Client: How can a small protein grip a surface that mixes oily side chains with polar and charged ones? My target is a carboxymuconolactone decarboxylase family protein from Sphingomonadales, possibly just one domain of it.

Target sequence: MRLTEPRLAPLGDADLNPDQEAVLAGFRTGGRDYNIFRTFARDPAALKAFLVWGGHVLSNDNPLGARRREIAILRTGFLCKAGYEWARHVPIARHAGMSEAEIAAIKAGAGDPAWDEPDRALLTATDALVTDHFIDDAGWQALCAYFSEAERLALIFTVGQYTMVSMFLNSVGVQLDGDVTLDPDLVPRG

Starting binder, a 63-residue minibinder: MTEDEIYDFEAQQEKFESQVEGFDEYLEWVRENSDEDLTDEELEELREEQTIVFLAEFVGLFF

Modelled complex:
Amino acid sequence: MRLTEPRLAPLGDADLNPDQEAVLAGFRTGGRDYNIFRTFARDPAALKAFLVWGGHVLSNDNPLGARRREIAILRTGFLCKAGYEWARHVPIARHAGMSEAEIAAIKAGAGDPAWDEPDRALLTATDALVTDHFIDDAGWQALCAYFSEAERLALIFTVGQYTMVSMFLNSVGVQLDGDVTLDPDLVPRG
Amino acid sequence: MTEDEIYDFEAQQEKFESQVEGFDEYLEWVRENSDEDLTDEELEELREEQTIVFLAEFVGLFF
């Protein structure tokens, strides 16, 4: 999280037009009426498109599986300094079977001794995607040793989505809802 | 709902898929049994609108 206050505030109930009400309906009935969605709904067509793509990235159709998907998401959020993304995804990562030591090791990255070879290759490629927007030949070959073509594409799309989400969260200043707290390494720095 | 139930990704995915399938079955029943003059386009619009509601319920849990 980069800002202490939103530049674009989440929409209140009195501010919703019919298109915004329609796209927010499922978040409200699902009990997840979060600041991110009420802010995103300022462009309801974009939120609709995001739900389709975002649903794919979060689904069992993503061949990475839940644990590796959360590794890539958390590493992306950490590198982007997106405290909102981190705070929302730590509980999901725990449920996907990650230990507290593994979650902490995501902050250290691929060099941490906790990682086996496939996870190290995944973290190295995630870093390259976030920082250079390109996986070099060595990174690509390391992925090929452990990941199918479908899994390598899924990594690129997962990291790409959460980089875009991180840019949105950080630049607009989406604040956490009251049920989660910021990681101390991802607080605003003045 | 407990934290384990909320983050039971497989169960929530199954719920989402079941909701979509159930609504598709409902719309097919409407096509076959309703006296209303709903076009194929209007039925597809209803399916798309309701699918967005189901997607938001699912995505909202894990985002």

Consultant: It has to negotiate nonpolar target residues such as Phe37, Leu51 and Ile92, mostly on helices, alongside loops carrying Arg32, Tyr34, Asn60 and Asp61. The structures here are computed, so every effect on binding is a prediction rather than a measurement. Each mutant is compared with the template, the best design so far.

Client: Binder Glu10, in helix 2, grazes target Asn60, and Phe58, in helix 3, grazes target Gly55 and Leu58. What is the expected affinity change for E10D+F58Y?

Consultant: A predicted increase, so this becomes the template. Asp10 hydrogen-bonds to Asn60 and Tyr58 to the Leu58 backbone, though binder Glu57 loses its bond to target Thr29. Turning marginal contacts into hydrogen bonds probably helps, but neither mutation can take sole credit.

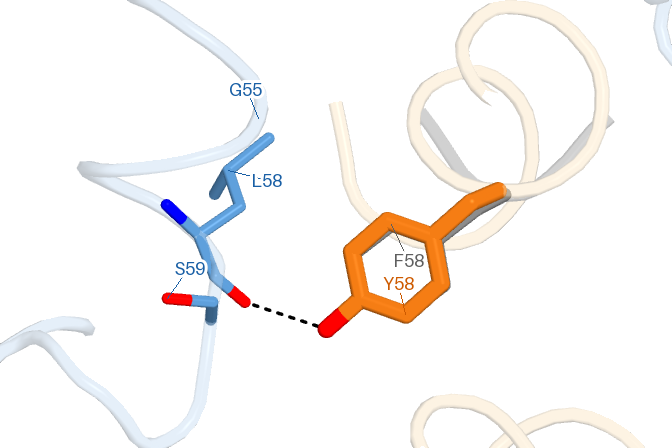
F58Y near target Gly55, Leu58 and Ser59, with the old side chain gray, the new one orange and target residues blue. Throughout, dashed lines are the polar contacts of just the one model drawn; the text counts only contacts that most of the models share.

Client: In helix 3, Ile52 rests against target Val23 and Lys48, while Gly60 skims target Phe27, Arg32, Tyr34 and Phe37. Can you tell me whether I52K+G60S improves or worsens binding?

Consultant: It greatly worsens predicted binding, and no reliable pose emerges. Lysine might repel Lys48, or serine might crowd the aromatic residues.

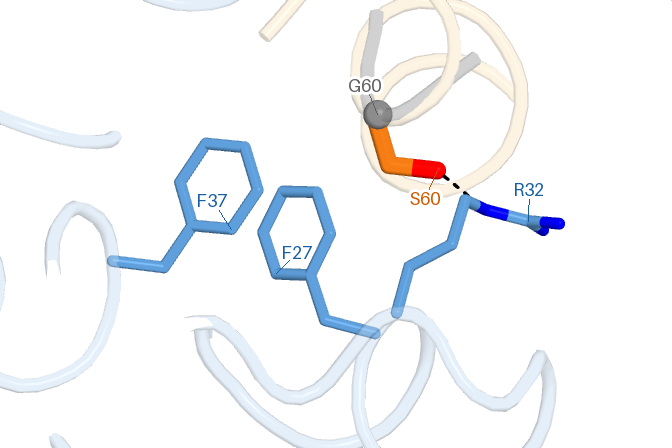
G60S beside target Phe27, Arg32 and Phe37.

Client: Glu57, also in helix 3, lies against target Gly26. Might E57Y be expected to bind more poorly?

Consultant: Yes, far poorer binding is expected. The tyrosine keeps Gly26 and adds target Thr29 and Gly30, so its contacts don't explain the loss. Touching more of the target is no guarantee of improvement.

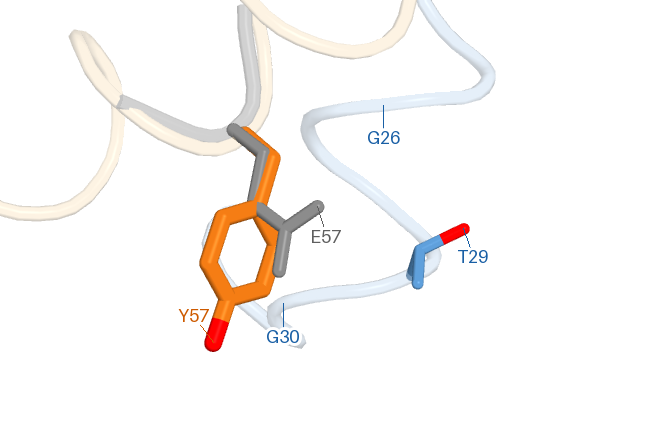
E57Y with target Gly26, Thr29 and Gly30.

Client: Ile6, in helix 1, only brushes target Arg32. How is affinity expected to change with I6R?

Consultant: It should increase, and Arg6 joins the template. The arginine hydrogen-bonds to target Tyr34, although it sits near the like charge of Arg32. Its long reach to that bond seems to outweigh the repulsion.

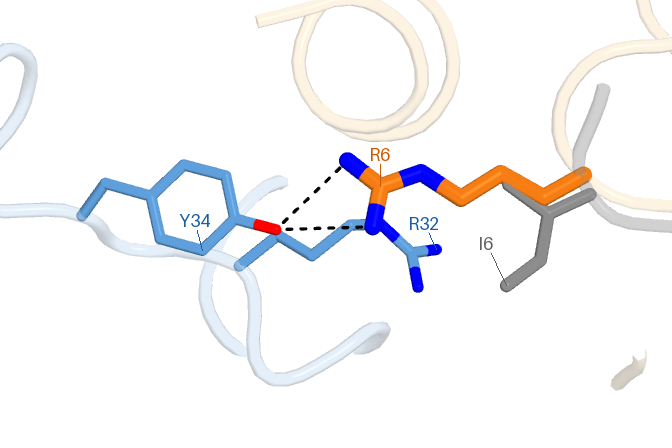
I6R near target Arg32 and Tyr34.

Client: Leu55, in helix 3, nestles against target Leu51 and Val52. Does L55F improve or worsen binding?

Consultant: It worsens predicted binding. The ring keeps Leu51 but trades Val52 for target Gly55, and binder Phe9 loses target Arg69. Branched leucine probably fits this patch better than a flat, larger ring.

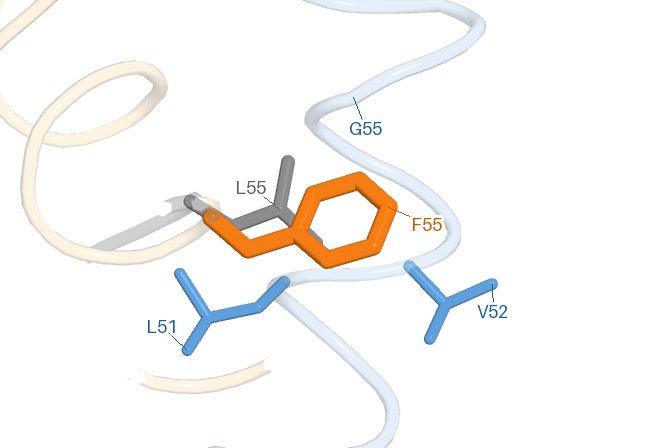
L55F against target Leu51, Val52 and Gly55.

Client: Arg6 bonds to target Tyr34. Gln13, in helix 2, touches target Ser59 and Asn60 and bonds to the latter's backbone. Might R6A+Q13S bind more poorly?

Consultant: Yes, weaker binding is expected. Ser13 still hydrogen-bonds to Asn60 but no longer packs there, and Ala6 cannot bond to Tyr34. Either shortened side chain could be responsible.

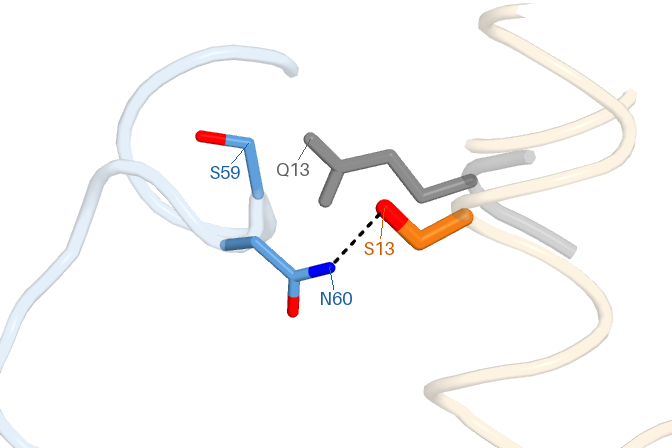
Q13S beside target Ser59 and Asn60.

Client: Asp10 and Gln13 both hydrogen-bond to target Asn60. What affinity change is expected for D10Q+Q13K?

Consultant: A predicted decrease. Gln10 keeps a bond to Asn60, and Lys13 gains a salt bridge with target Asp61. However, position 13 loses its bond to the Asn60 backbone, and binder Arg6 loses its bond to Tyr34. The new charge pair apparently cannot repay those losses.

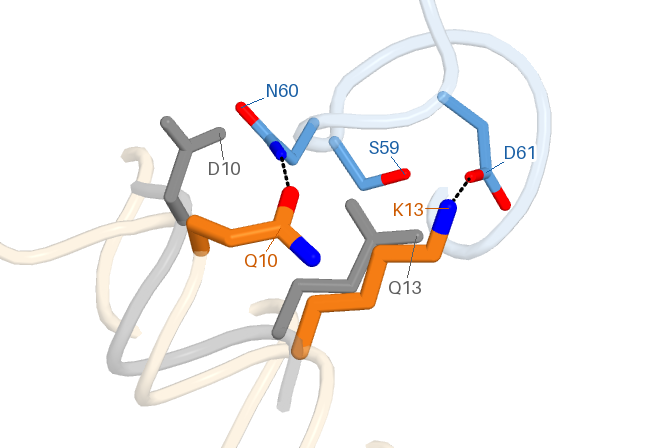
D10Q+Q13K near target Ser59, Asn60 and Asp61.

Client: Glu3, in helix 1, grazes target His95, and Val59, in helix 3, sits against target Phe37 and Leu51. Is E3D+V59T better or worse for binding?

Consultant: Far worse, by prediction, so the template stands. Asp3 remains peripheral, while Thr59 keeps Leu51 but loses Phe37. Threonine resembles valine in shape, so I suspect the cost of placing a hydroxyl in oily surroundings, though the pairing prevents certainty.

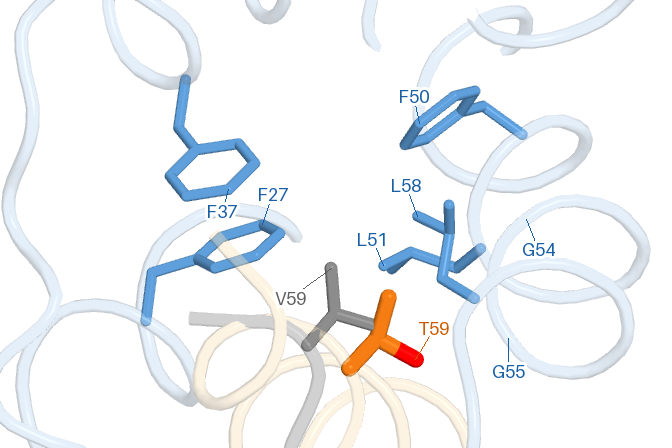
V59T among target residues including Phe27, Phe37, Phe50 and Leu51.

Client: Gln19, in helix 2, has no lasting target contact. Ala56, in helix 3, presses against target Gly26, Phe27 and Leu51. Would you expect Q19K+A56G to bind more poorly?

Consultant: No, it should bind better, and both mutations enter the template. Lys19 makes no steady contact either, and Gly56 only skims alanine's former partners. Binder Glu57 gains target Thr29, and Tyr58 trades packing on target Leu58 for Ser59. Removing the methyl may let the helix settle more comfortably, although an indirect contribution from Lys19 remains possible.

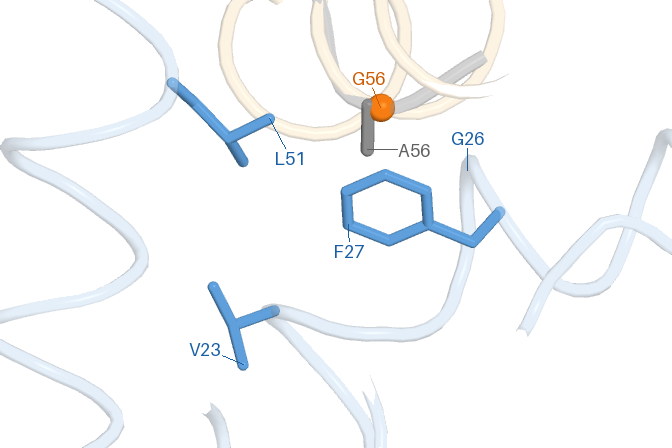
A56G facing target Val23, Gly26, Phe27 and Leu51.

Client: Gln13 bonds to target Asn60. Phe63, at the binder's tail, lies among target Ile36, Phe37, Phe50, Leu58 and Tyr162, its backbone bonding to target Arg88. What should Q13L+F63R do to affinity?

Consultant: A large decrease is predicted, with no dependable pose. Leucine's side chain cannot hydrogen-bond, and arginine would bring charge into a hydrophobic pocket. Both are plausible causes.

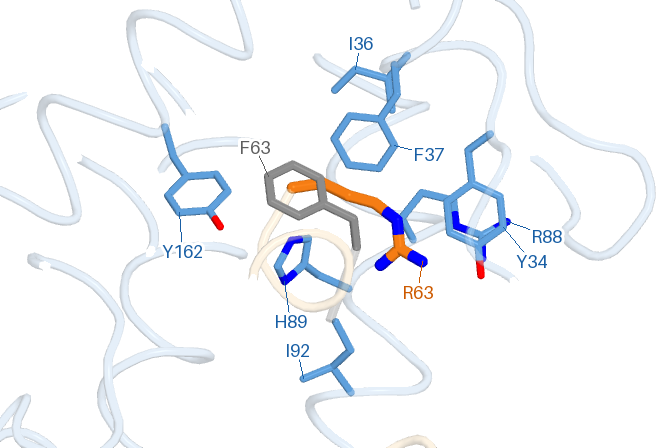
F63R with target residues including Ile36, Phe37, Arg88 and Tyr162.

Client: Starting again from Phe63 in that pocket, does F63E alone improve or worsen binding?

Consultant: It sharply worsens modelled binding. Glutamate still touches target Phe37, Leu58 and Tyr162, even hydrogen-bonding to Tyr162, but loses Ile36 and Phe50. One hydrogen bond seems poor compensation for removing the ring and burying a charge.

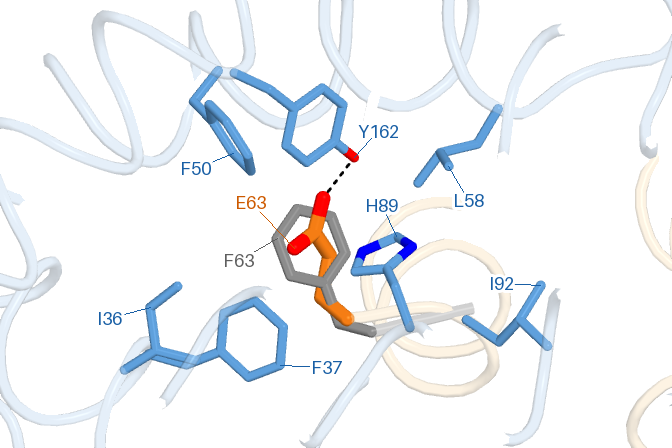
F63E among target residues including Ile36, Phe37, Phe50, Leu58 and Tyr162.

Client: Gly60 skims target Arg32 and its aromatic neighbours, and Phe62, in helix 3, leans on target Leu58. Might G60V+F62N bind more poorly?

Consultant: Yes, much poorer binding is expected, and the pose shifts. Val60 meets Arg32, while Asn62 touches target Ile92 and bonds through its backbone to target His89. Binder Phe9 loses target Ala66 and Ala96. Added bulk at 60 or the missing ring at 62 could displace the binder.

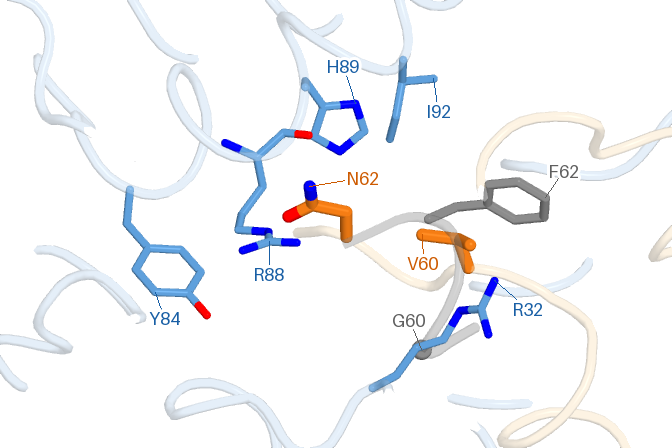
G60V+F62N near target Arg32, Arg88, His89 and Ile92, with the old binder laid onto the new pose.

Client: Leu55 contacts target Leu51 and Val52, and Leu61, in helix 3, lies along target Arg32. What is the expected affinity change for L55Y+L61Q?

Consultant: A steep predicted decrease. Both new residues keep those partners, so their contacts explain little, though binder Phe9 loses target Ala96 and Tyr58 loses target Ser59. As with L55F, a ring may fit poorly at 55, but Gln61 could share the blame.

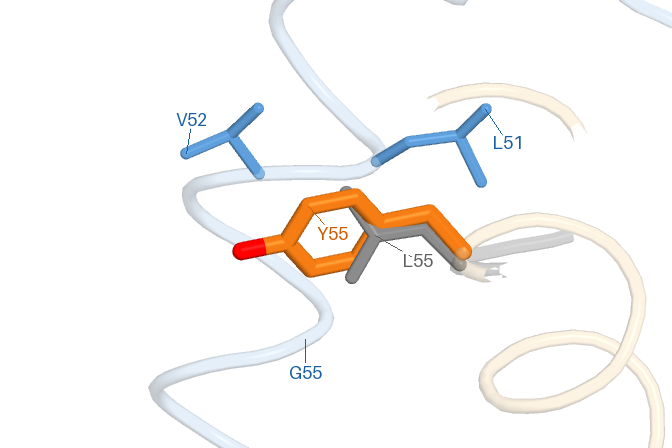
L55Y beside target Leu51, Val52 and Gly55.

Client: Arg6 bonds to target Tyr34 but now lies near two like charges, target Arg32 and Arg88. Can you tell me whether R6Q helps or hurts?

Consultant: It hurts predicted binding. Glutamine removes the repulsion and both touches and hydrogen-bonds to Arg32, but gives up Tyr34. Isoleucine and alanine also lack that bond, which supports the inference that reaching Tyr34 matters more than avoiding like charges.

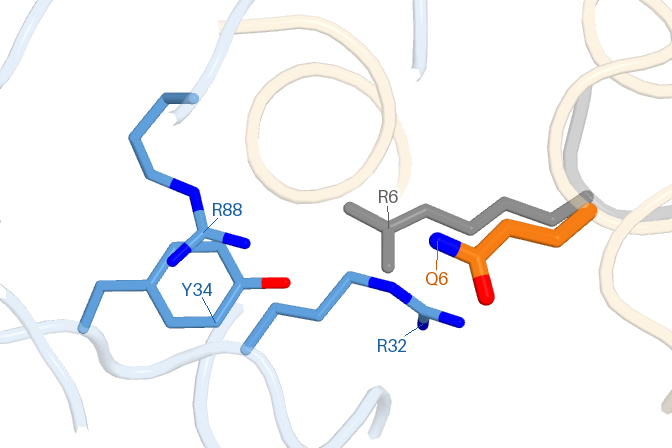
R6Q near target Arg32, Tyr34 and Arg88.

Client: Gly56 skims target Gly26, Phe27 and Leu51, and Glu57 touches target Gly26 and Thr29. Might G56I+E57Y be expected to bind more poorly?

Consultant: Yes, far more poorly, and the modelled pose is unreliable. Isoleucine may be too bulky for so close an approach, but E57Y already fares badly alone, so Ile56 can't be judged separately.

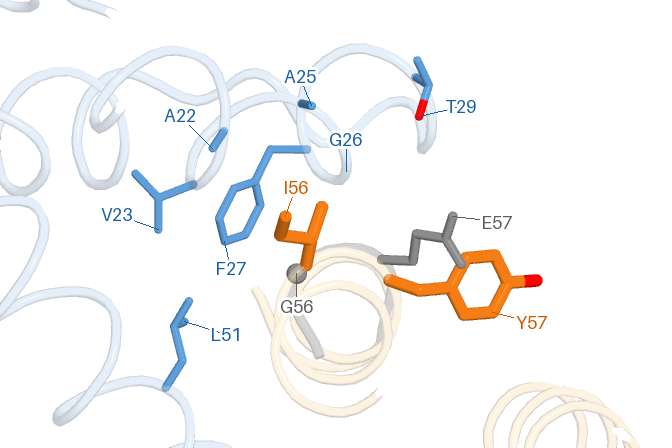
G56I+E57Y facing target residues including Gly26, Phe27, Thr29 and Leu51.

Client: Ile52 contacts target Val23 and Lys48, and Gly60 lightly touches target Phe27, Arg32, Tyr34 and Phe37. What change do you expect from I52Y+G60Y?

Consultant: A large drop in predicted affinity. Tyr52 trades Val23 for target Val52. Tyr60 engages glycine's neighbours more fully, yet binder Arg6 loses its Tyr34 bond, and Phe9 loses target Ala66 and Ala96. The added bulk may disturb the wider fit, though neither mutation is isolated.

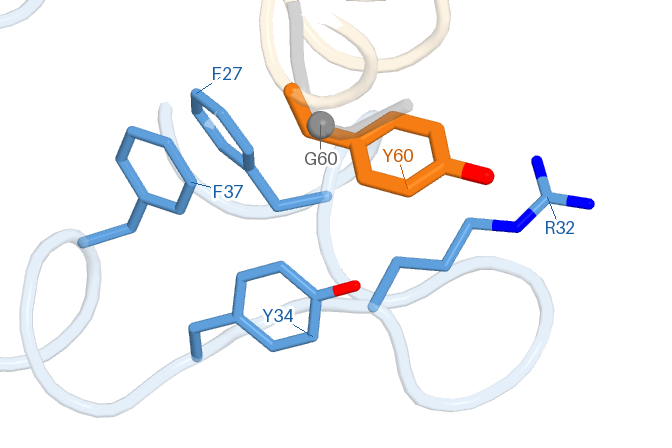
G60Y among target Phe27, Arg32, Tyr34 and Phe37.

Client: Phe9, in helix 2, covers target Ala66, Ile92 and Ala96, while Leu55 meets target Leu51 and Val52. Does F9M+L55F improve or worsen binding?

Consultant: It greatly worsens predicted binding, leaving no trustworthy pose. L55F alone costs less on an earlier template, hinting that flexible methionine is a poor substitute for the ring at 9.

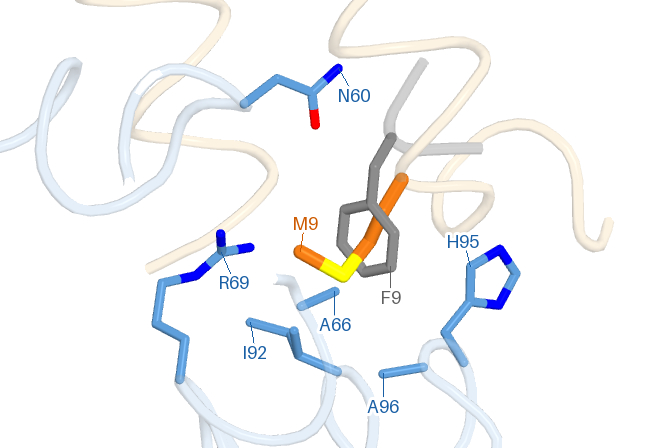
F9M near target residues including Ala66, Ile92, His95 and Ala96.

Client: Which design comes out best overall?

Consultant: The template carrying I6R+E10D+Q19K+A56G+F58Y. It is predicted to bind far better than the starting binder, with a confidently modelled interface.

Final binder: MTEDERYDFDAQQEKFESKVEGFDEYLEWVRENSDEDLTDEELEELREEQTIVFLGEYVGLFF

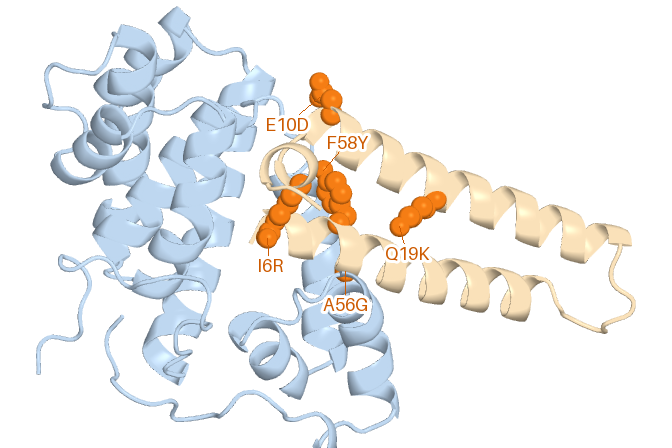
The whole final complex, with the target pale blue, the binder pale orange and side chains that differ from the start as orange spheres.

Client: So what does this target want from a binder?

Consultant: The predictions favor hydrophobic anchors bordered by hydrogen bonds. The clearest anchor is binder Phe63, in the pocket around target Phe37, Phe50 and Tyr162. Aliphatic Ile52, Leu55 and Val59 line the binder's third helix, with Phe62 against target Leu58, while aromatic Tyr7 and Phe9 cover the region around target Ile92. Among polar contacts, they favor Arg6 reaching target Tyr34, and Asp10 and Gln13 bonding to target Asn60. Tyr58 against target Ser59 and glycine at 56 and 60 also feature, though those positions only ever change alongside others.

The predictions argue against charge at 63, rings at 55, tyrosine at 57 and shorter replacements for Arg6. More tentatively, they discourage a polar group at 59 and added bulk at either glycine.